Client: Which surface of the target does the binder cover?

Consultant: A mostly helical face of a ketosteroid isomerase-related protein, with exposed hydrophobic side chains, a short loop and a charged rim. The structures and the direction of every binding change are computed, with no measurement to confirm them.

Client: Here is the target: MSNVWKSIQDIYLALEQGNIGKIMTLIEEDTLFMLDKPLGGTYRGREGLLLLIGRFYQGGSRVSKHIVQMVSQDDRVMVSGCTEVLVNGEVIGEVPFADVWIVEDGRIVEVQLYCLDTALVSKCFL

And the starting minibinder: MKITKVKITRDKDTGRVSYEFEYEEDGKEKKSDLAGFLAELMNDPELRKEFLRAFEEAEEELNK

Predicted structure:
Amino acid sequence: MSNVWKSIQDIYLALEQGNIGKIMTLIEEDTLFMLDKPLGGTYRGREGLLLLIGRFYQGGSRVSKHIVQMVSQDDRVMVSGCTEVLVNGEVIGEVPFADVWIVEDGRIVEVQLYCLDTALVSKCFL
Amino acid sequence: MKITKVKITRDKDTGRVSYEFEYEEDGKEKKSDLAGFLAELMNDPELRKEFLRAFEEAEEELNK
Repeated sequence: MSNVWKSIQDIYLALEQGNIGKIMTLIEEDTLFMLDKPLGGTYRGREGLLLLIGRFYQGGSRVSKHIVQMVSQDDRVMVSGCTEVLVNGEVIGEVPFADVWIVEDGRIVEVQLYCLDTALVSKCFL
Repeated sequence: MKITKVKITRDKDTGRVSYEFEYEEDGKEKKSDLAGFLAELMNDPELRKEFLRAFEEAEEELNK
């Protein structure tokens, strides 16, 4: 059982719990977070994570990701599932996601974030 | 802006974590939840450094 596999699961649980501190302990200072368009952007380390989360929490919103599938092959862990978007405690939308985690020497070096409903993303976060 | 206190609350039943930030802005003390405070961080690199420092301190207290 890979420590990275558990760390990735813990990140999704921490996100659901709003436990930003836990997420920060589970990433490296050189970890890259890459977000597809229309949001876009590359975010590095704990400061980068803070900026990324800030984009999703604008206007009092927050996100929670629920894993449906998680598989690994070679240096990658692929996670897919459903993202809930909440505003003022009320779920206003659910959107499929796919995240690709890239691992090197047992460390998370990159995460590529994909959100599969650009209309909801544009409405909530742009 | 200077963060004066970070309050971390964890619900034992759900594991949910909430944050309350006390900070000083323009000579006035203010409070904010995580979402509101993150909005302040987006365009303020010095505040991001202060946040990370305050977060590390608060996390260490929780782990004692």

The first mutant takes binder Arg16 to Glu. The arginine, on the second strand, rests against target Gln17 near the like-charged Arg62. Will the target be bound less tightly?

Consultant: No, equally tightly, by prediction. Glutamate only grazes Gln17, so any relief from repulsion may be offset by lost packing. The starting design remains the incumbent, the best so far.

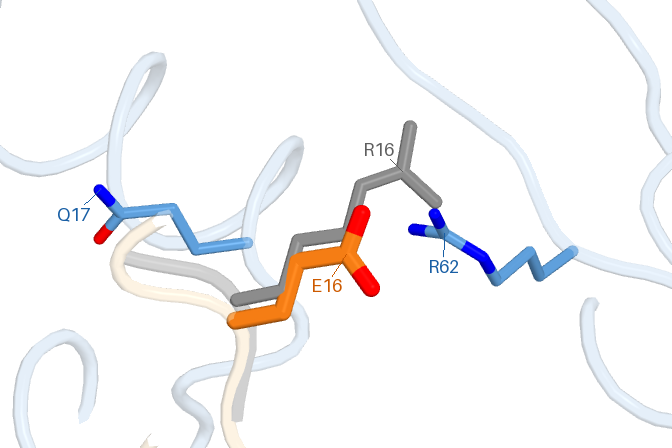
Binder Arg16 to Glu near Gln17 and Arg62, with the old side chain gray, the new one orange and target residues blue. In every panel, a dashed line is a polar contact in that particular model; the text counts only contacts that most of the models share.

Client: Next, Gly15 to Trp with Leu52 to Arg. The glycine skims target Gln17, while Leu52, on the second helix, packs against target Met24, Arg46, Glu47 and Leu50. Is this a downgrade from the incumbent?

Consultant: Yes, a large predicted downgrade, with no reliable pose. A charge in that partly hydrophobic site could be responsible, as could tryptophan's bulk.

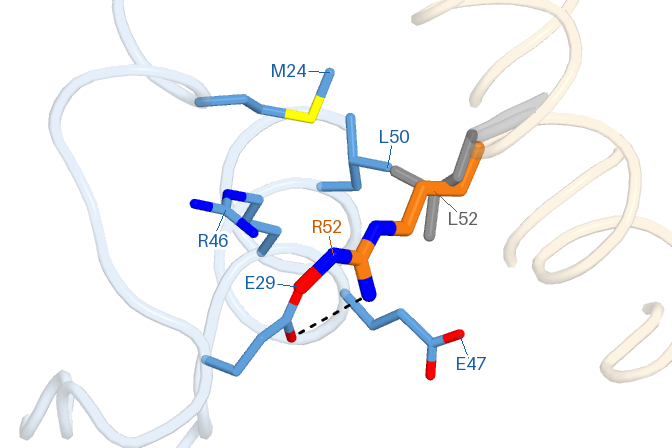
Leu52 to Arg, with target Met24, Glu29, Arg46, Glu47 and Leu50.

Client: Binder Val17 pairs backbones with target Gln17 and lies against Asn19; binder Ala35 touches target Tyr57. After Val17 to Ser and Ala35 to Leu, how well does it bind?

Consultant: Probably less well, the predictions say. Serine keeps valine's contacts and leucine also reaches target Gly60, but binder Leu34 loses Tyr57 and binder Leu38 loses Leu50. The larger residue may displace the first helix, though neither swap is isolated.

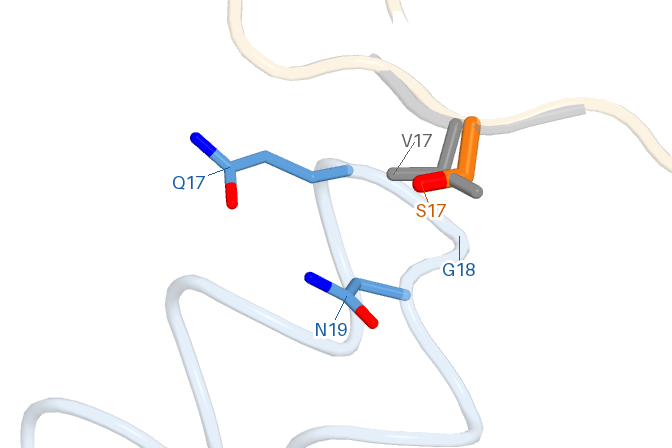
Val17 to Ser, with target Gln17, Gly18 and Asn19.

Client: Back to Arg16, beside target Gln17 and Arg62. Does Arg16 to Lys loosen binding?

Consultant: No, predicted binding is about equal. Lysine merely brushes Gln17. Neither charge seems to offer an advantage here, and the incumbent stands.

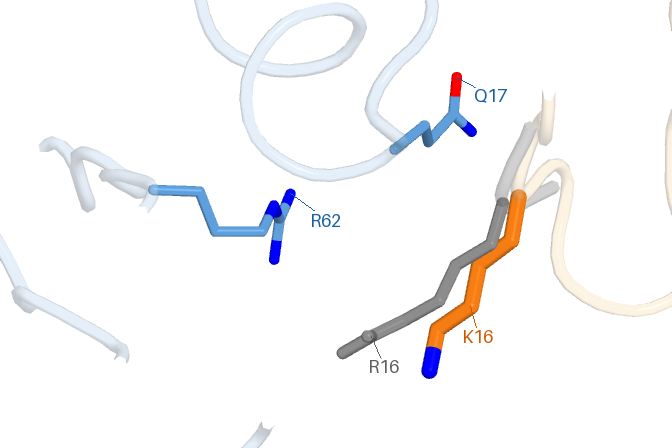
Arg16 to Lys, with target Gln17 and Arg62.

Client: Now Thr14 to Asn with Leu52 to Gln. The threonine, in a loop, hardly meets target Gln17; the leucine sits among Met24, Arg46, Glu47 and Leu50. Should this count as a downgrade?

Consultant: Yes, a predicted downgrade, and the pose is uncertain. Since Thr14 contributes so little contact, I suspect the polar replacement for leucine.

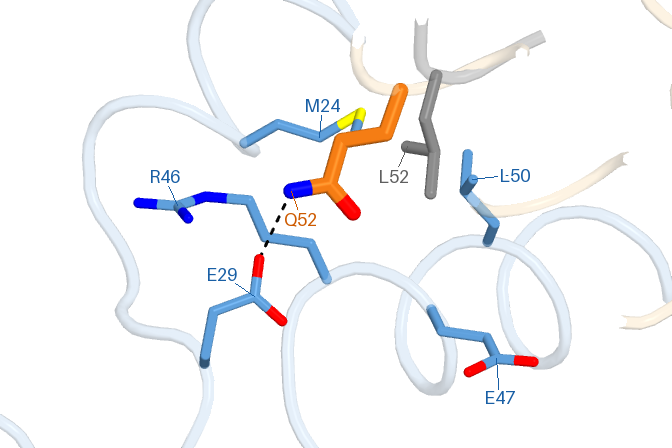
Leu52 to Gln, with target Met24, Glu29, Arg46, Glu47 and Leu50.

Client: What about Arg16 to Gln with Phe55 to Leu? The arginine lies by target Gln17 and Arg62, and the phenylalanine covers target Ile20, Gly21 and Met24. How well does that bind?

Consultant: Probably better, as modelled. Gln16 keeps the Gln17 packing and hydrogen-bonds to both Arg62 and the backbone of target Glu16. Leu55 holds Ile20 and Gly21 but gives up Met24. Glutamate and lysine made no such hydrogen bonds, so these may matter, though the credit could belong to either swap. Both enter the new incumbent.

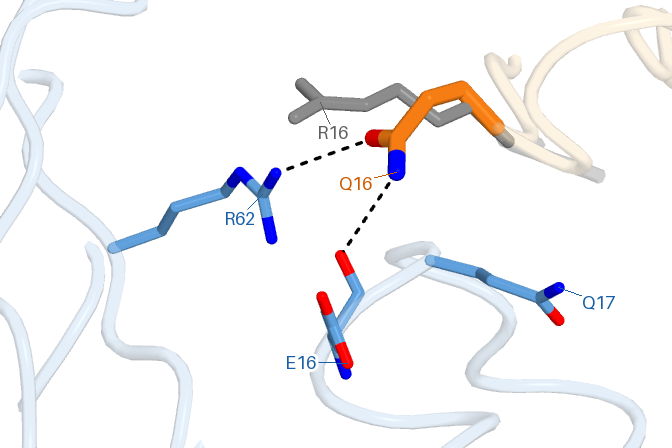
Arg16 to Gln, with target Glu16, Gln17 and Arg62.

Client: On that design, take Gly15 to Ser and Leu52 to Arg. The glycine grazes target Gln17, and the leucine contacts Met24, Arg46, Glu47 and Leu50. Is the target held less tightly?

Consultant: Yes, less tightly in the prediction. Serine settles against Gln17. Arg52 forms a salt bridge with target Glu29, but abandons leucine's packing and approaches the positive Arg46. One ion pair seems poor compensation.

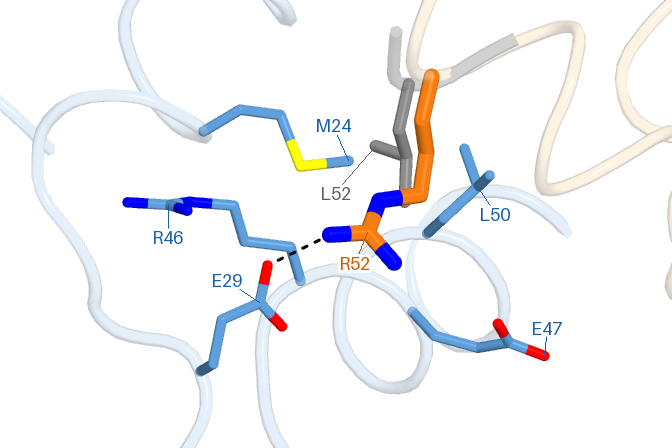
Leu52 to Arg, with target Met24, Glu29, Arg46, Glu47 and Leu50.

Client: In the incumbent, binder Phe51 touches target Ile20 and Leu50. Is Phe51 to Trp a step down?

Consultant: Yes, a computed step down. Tryptophan retains Leu50 but loses Ile20, suggesting that the larger ring fits less well between them.

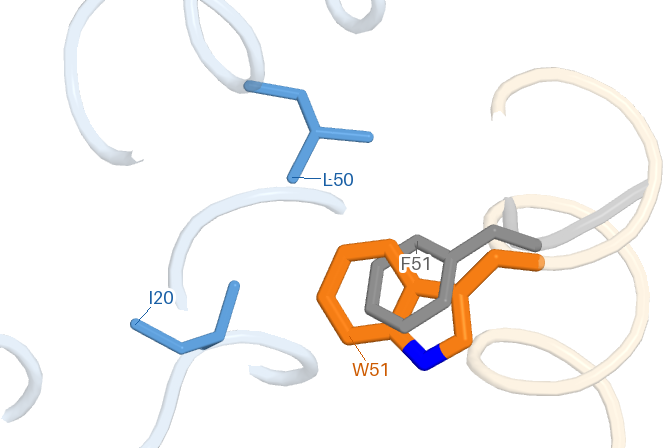
Phe51 to Trp, with target Ile20 and Leu50.

Client: Then Val17 to Asp with Lys49 to Arg. The valine meets target Gln17 and Asn19, and the lysine barely reaches target Glu47. How does this mutant bind?

Consultant: Probably much less well, going by the prediction. Yet Asp17 keeps the backbone pairing and adds a hydrogen bond to Asn19, Arg49 forms a salt bridge with Glu47, and binder Met42 reaches target Arg55. Binder Tyr19, however, loses its packing on target Ile20. That loss may contribute, along with the cost of stripping water from aspartate, but the contacts don't fully explain the drop.

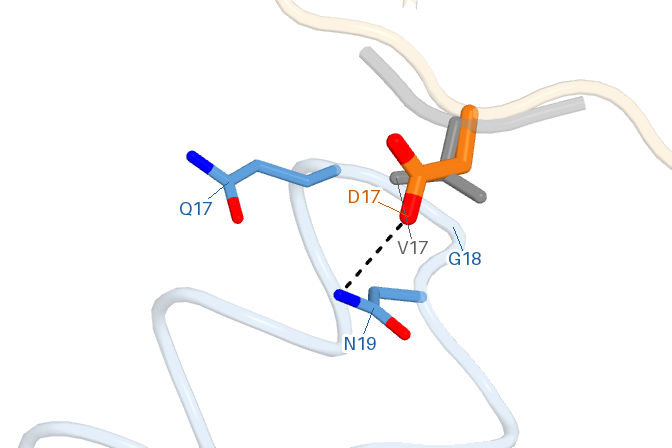
Val17 to Asp, with target Gln17, Gly18 and Asn19.

Client: Binder Glu59, late in the second helix, rests on target Gly21. Will Glu59 to Met weaken binding?

Consultant: Yes, it is expected to. Methionine touches Gly21 and Lys22, and binder Tyr19 gains a hydrogen bond to the backbone of target Gly18. Despite those additions, an acid may suit the neighborhood of positive Lys22 better.

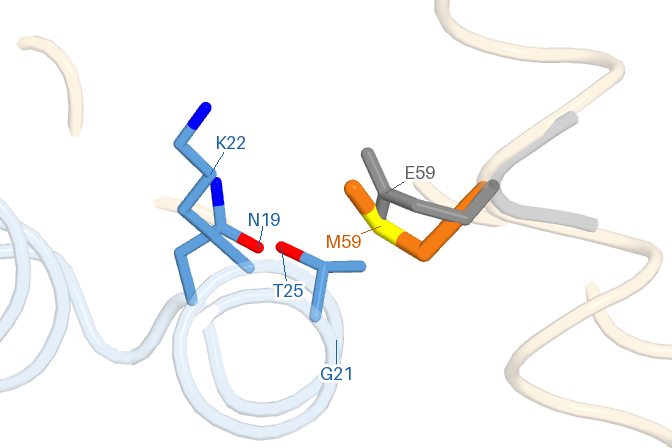
Glu59 to Met, with target Asn19, Gly21, Lys22 and Thr25.

Client: Consider Ala35 to Leu with Leu55 to Arg. The alanine now only skims target Tyr57, and the leucine lies over Ile20 and Gly21. Is that a downgrade?

Consultant: Yes, a severe one by prediction, without a dependable pose. Arginine would bring charge onto a nonpolar patch, and leucine at 35 may crowd the interface. Their effects can't be separated.

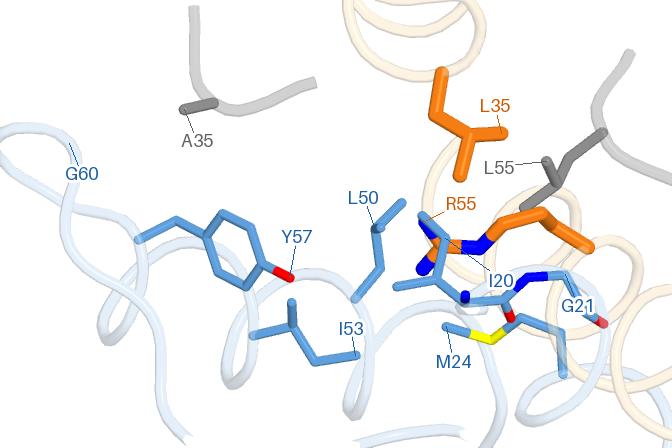
Leu55 to Arg and Ala35 to Leu laid onto the earlier pose, with target residues including Ile20, Gly21 and Tyr57.

Client: Binder Leu38 lies along target Leu50, Gly54 and Tyr57, and Leu52 among Met24, Arg46, Glu47 and Leu50. After Leu38 to Val and Leu52 to Val, how is binding?

Consultant: Probably poorer, as computed. Val38 loses Leu50 and Val52 keeps only Arg46, although binder Glu56 gains a salt bridge to that arginine. Being hydrophobic apparently isn't enough when the side chains fall short.

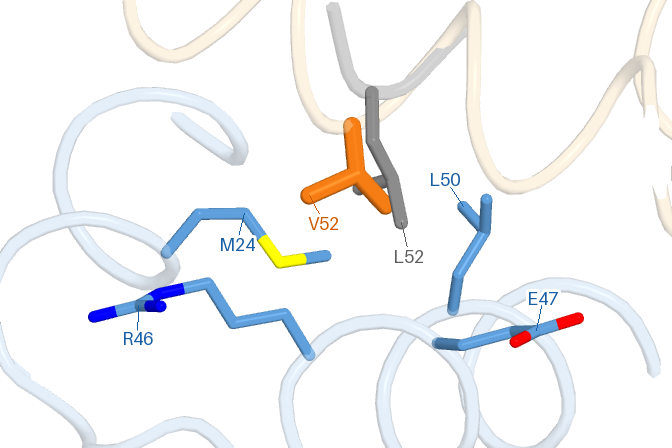
Leu52 to Val, with target Met24, Arg46, Glu47 and Leu50.

Client: Ala35 has just that glancing contact with target Tyr57. Does Ala35 to Gly bind less tightly?

Consultant: No, about as tightly in the model. Glycine also grazes Tyr57, so the methyl group seems dispensable. The incumbent keeps its alanine.

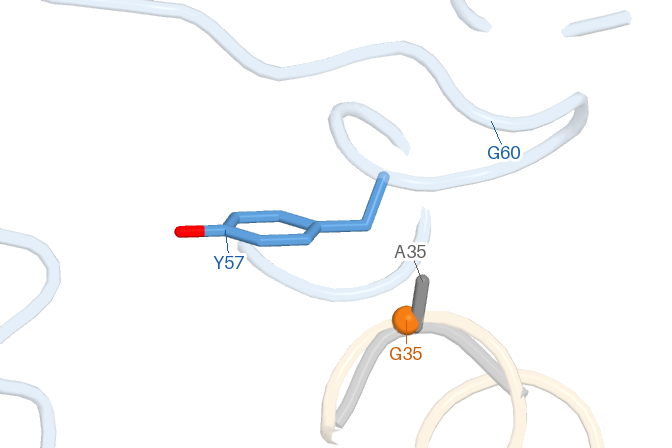
Ala35 to Gly, with target Tyr57 and Gly60.

Client: Next are Leu38 to Arg and Arg48 to Thr. The leucine contacts target Leu50, Gly54 and Tyr57; the arginine lies along Glu47, Leu50 and Leu51, forming a salt bridge with Glu47. Is this a downgrade?

Consultant: Yes, a steep predicted downgrade, and no trustworthy pose emerges. One swap puts charge on a hydrophobic surface, while the other removes a long side chain that supplies both packing and an ion pair. Either could be costly.

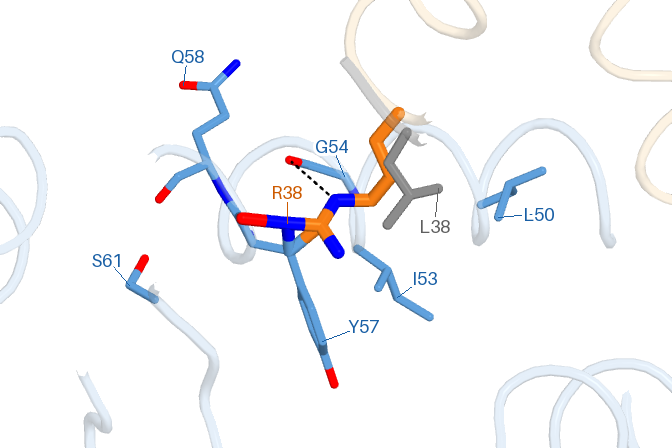
Leu38 to Arg, with target residues including Leu50, Gly54 and Tyr57.

Client: And Leu38 to Ile with Pro45 to Met? The leucine has those same three partners, and the proline, in the second helix, scarcely touches target Glu47. How well does it bind?

Consultant: Probably better, according to the prediction. Ile38 keeps Gly54 and Tyr57 and trades Leu50 for Gln58, while Met45 stays peripheral. Binder Met42 gains target Arg55, and binder Glu59 gains Thr25 and a hydrogen bond to the Lys22 backbone. Binder Leu34 releases Ile20, and Leu41 releases Leu50. The helices seem to reseat, through either swap or both. This becomes the incumbent.

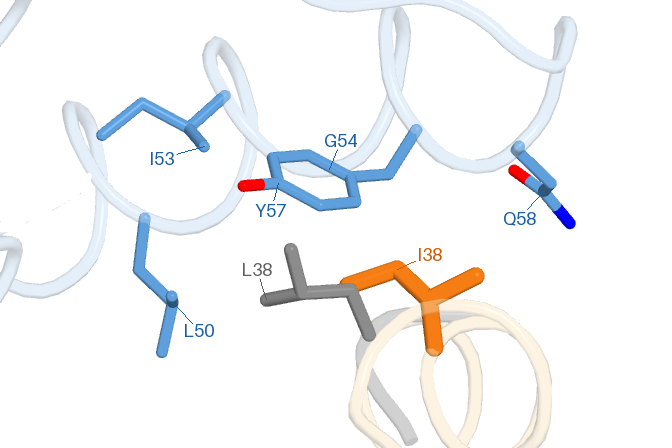
Leu38 to Ile, with target Leu50, Ile53, Gly54, Tyr57 and Gln58.

Client: There, binder Leu34 leans on target Tyr57. Is the target bound less tightly after Leu34 to Glu?

Consultant: Yes, far less tightly by prediction, with no convincing pose. A carboxylate is presumably a poor substitute for leucine against the aromatic ring.

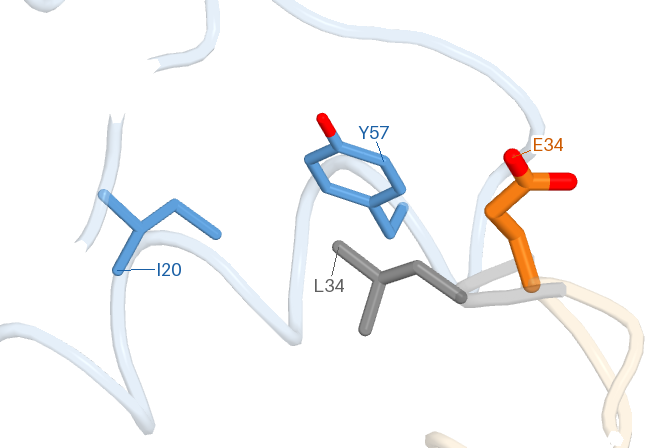
Leu34 to Glu laid onto the earlier pose, with target Ile20 and Tyr57.

Client: Binder Tyr19 packs against target Ile20 and hydrogen-bonds to the backbone of Ile20 and Gly21. Would Tyr19 to Arg be a downgrade?

Consultant: Yes, a major predicted downgrade, leaving the pose unresolved. Arginine can donate hydrogen bonds, but likely can't replace a rigid ring that covers Ile20 while positioning a hydroxyl.

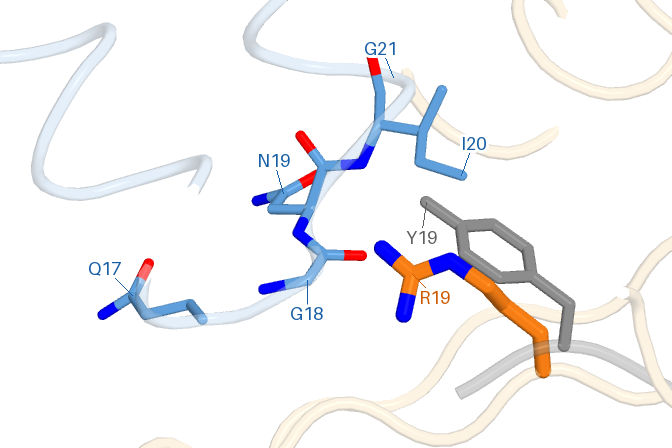
Tyr19 to Arg laid onto the earlier pose, with target Gln17 through Gly21.

Client: Glu59 now touches target Gly21 and Thr25 and hydrogen-bonds to the Lys22 backbone. After Glu59 to Asp, how well does it bind?

Consultant: Probably better, as predicted. Aspartate retains only Thr25, and binder Tyr19 shifts a hydrogen bond from the backbone of target Gly21 to that of Gly18. The methionine mutant also gained the Gly18 bond, so that alone is no explanation. A shorter acid may simply fit better, though the contacts leave it open. The swap joins the incumbent.

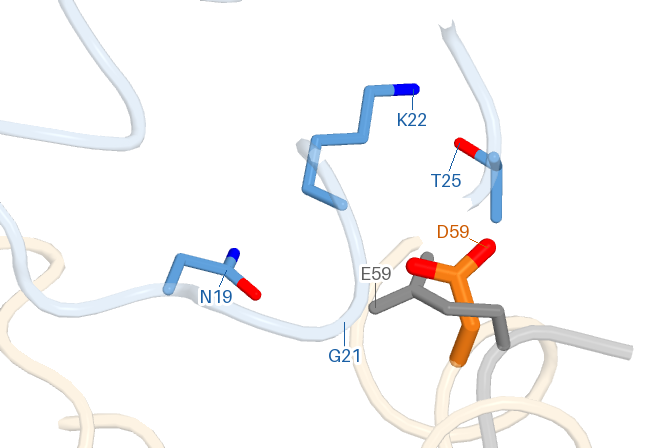
Glu59 to Asp, with target Asn19, Gly21, Lys22 and Thr25.

Client: Which design comes out best overall?

Consultant: That one, carrying Arg16 to Gln, Leu38 to Ile, Pro45 to Met, Phe55 to Leu and Glu59 to Asp. It is predicted to bind far better than the start, with a confidently modelled interface.

Its sequence is: MKITKVKITRDKDTGQVSYEFEYEEDGKEKKSDLAGFIAELMNDMELRKEFLRALEEADEELNK

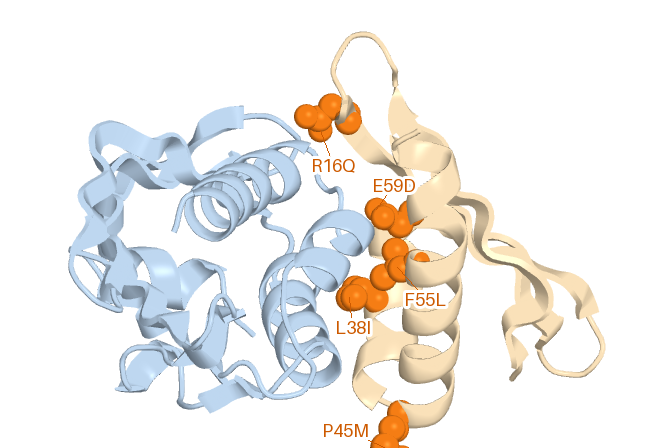
The final complex, with the target pale blue, the binder pale orange and side chains that differ from the start as orange spheres.

Client: So what does this target want from a binder?

Consultant: The predictions favor well-fitted hydrophobic side chains in the center. Binder Leu34 and Ile38 cover target Tyr57, Met42 lies along Leu51 and Gly54, Phe51 and Leu52 meet Leu50, and Leu55 covers Ile20 and Gly21.

On the strand, they favor Val17 pairing with target Gln17, Tyr19 combining packing with hydrogen bonds to the target's backbone, and Gln16 reaching target Glu16 and Arg62. At the rim, they favor Arg48 against target Glu47 and a short acid at binder position 59.

They argue against charge at binder positions 19 and 34, a larger ring at 51 and methionine at 59. Less certainly, because those swaps came in pairs, avoid polar residues at 17 and 52, arginine at 38 or 55, bulk at 35, and shrinking 38 and 52 to valine. In these models, a new salt bridge doesn't make up for lost hydrophobic packing.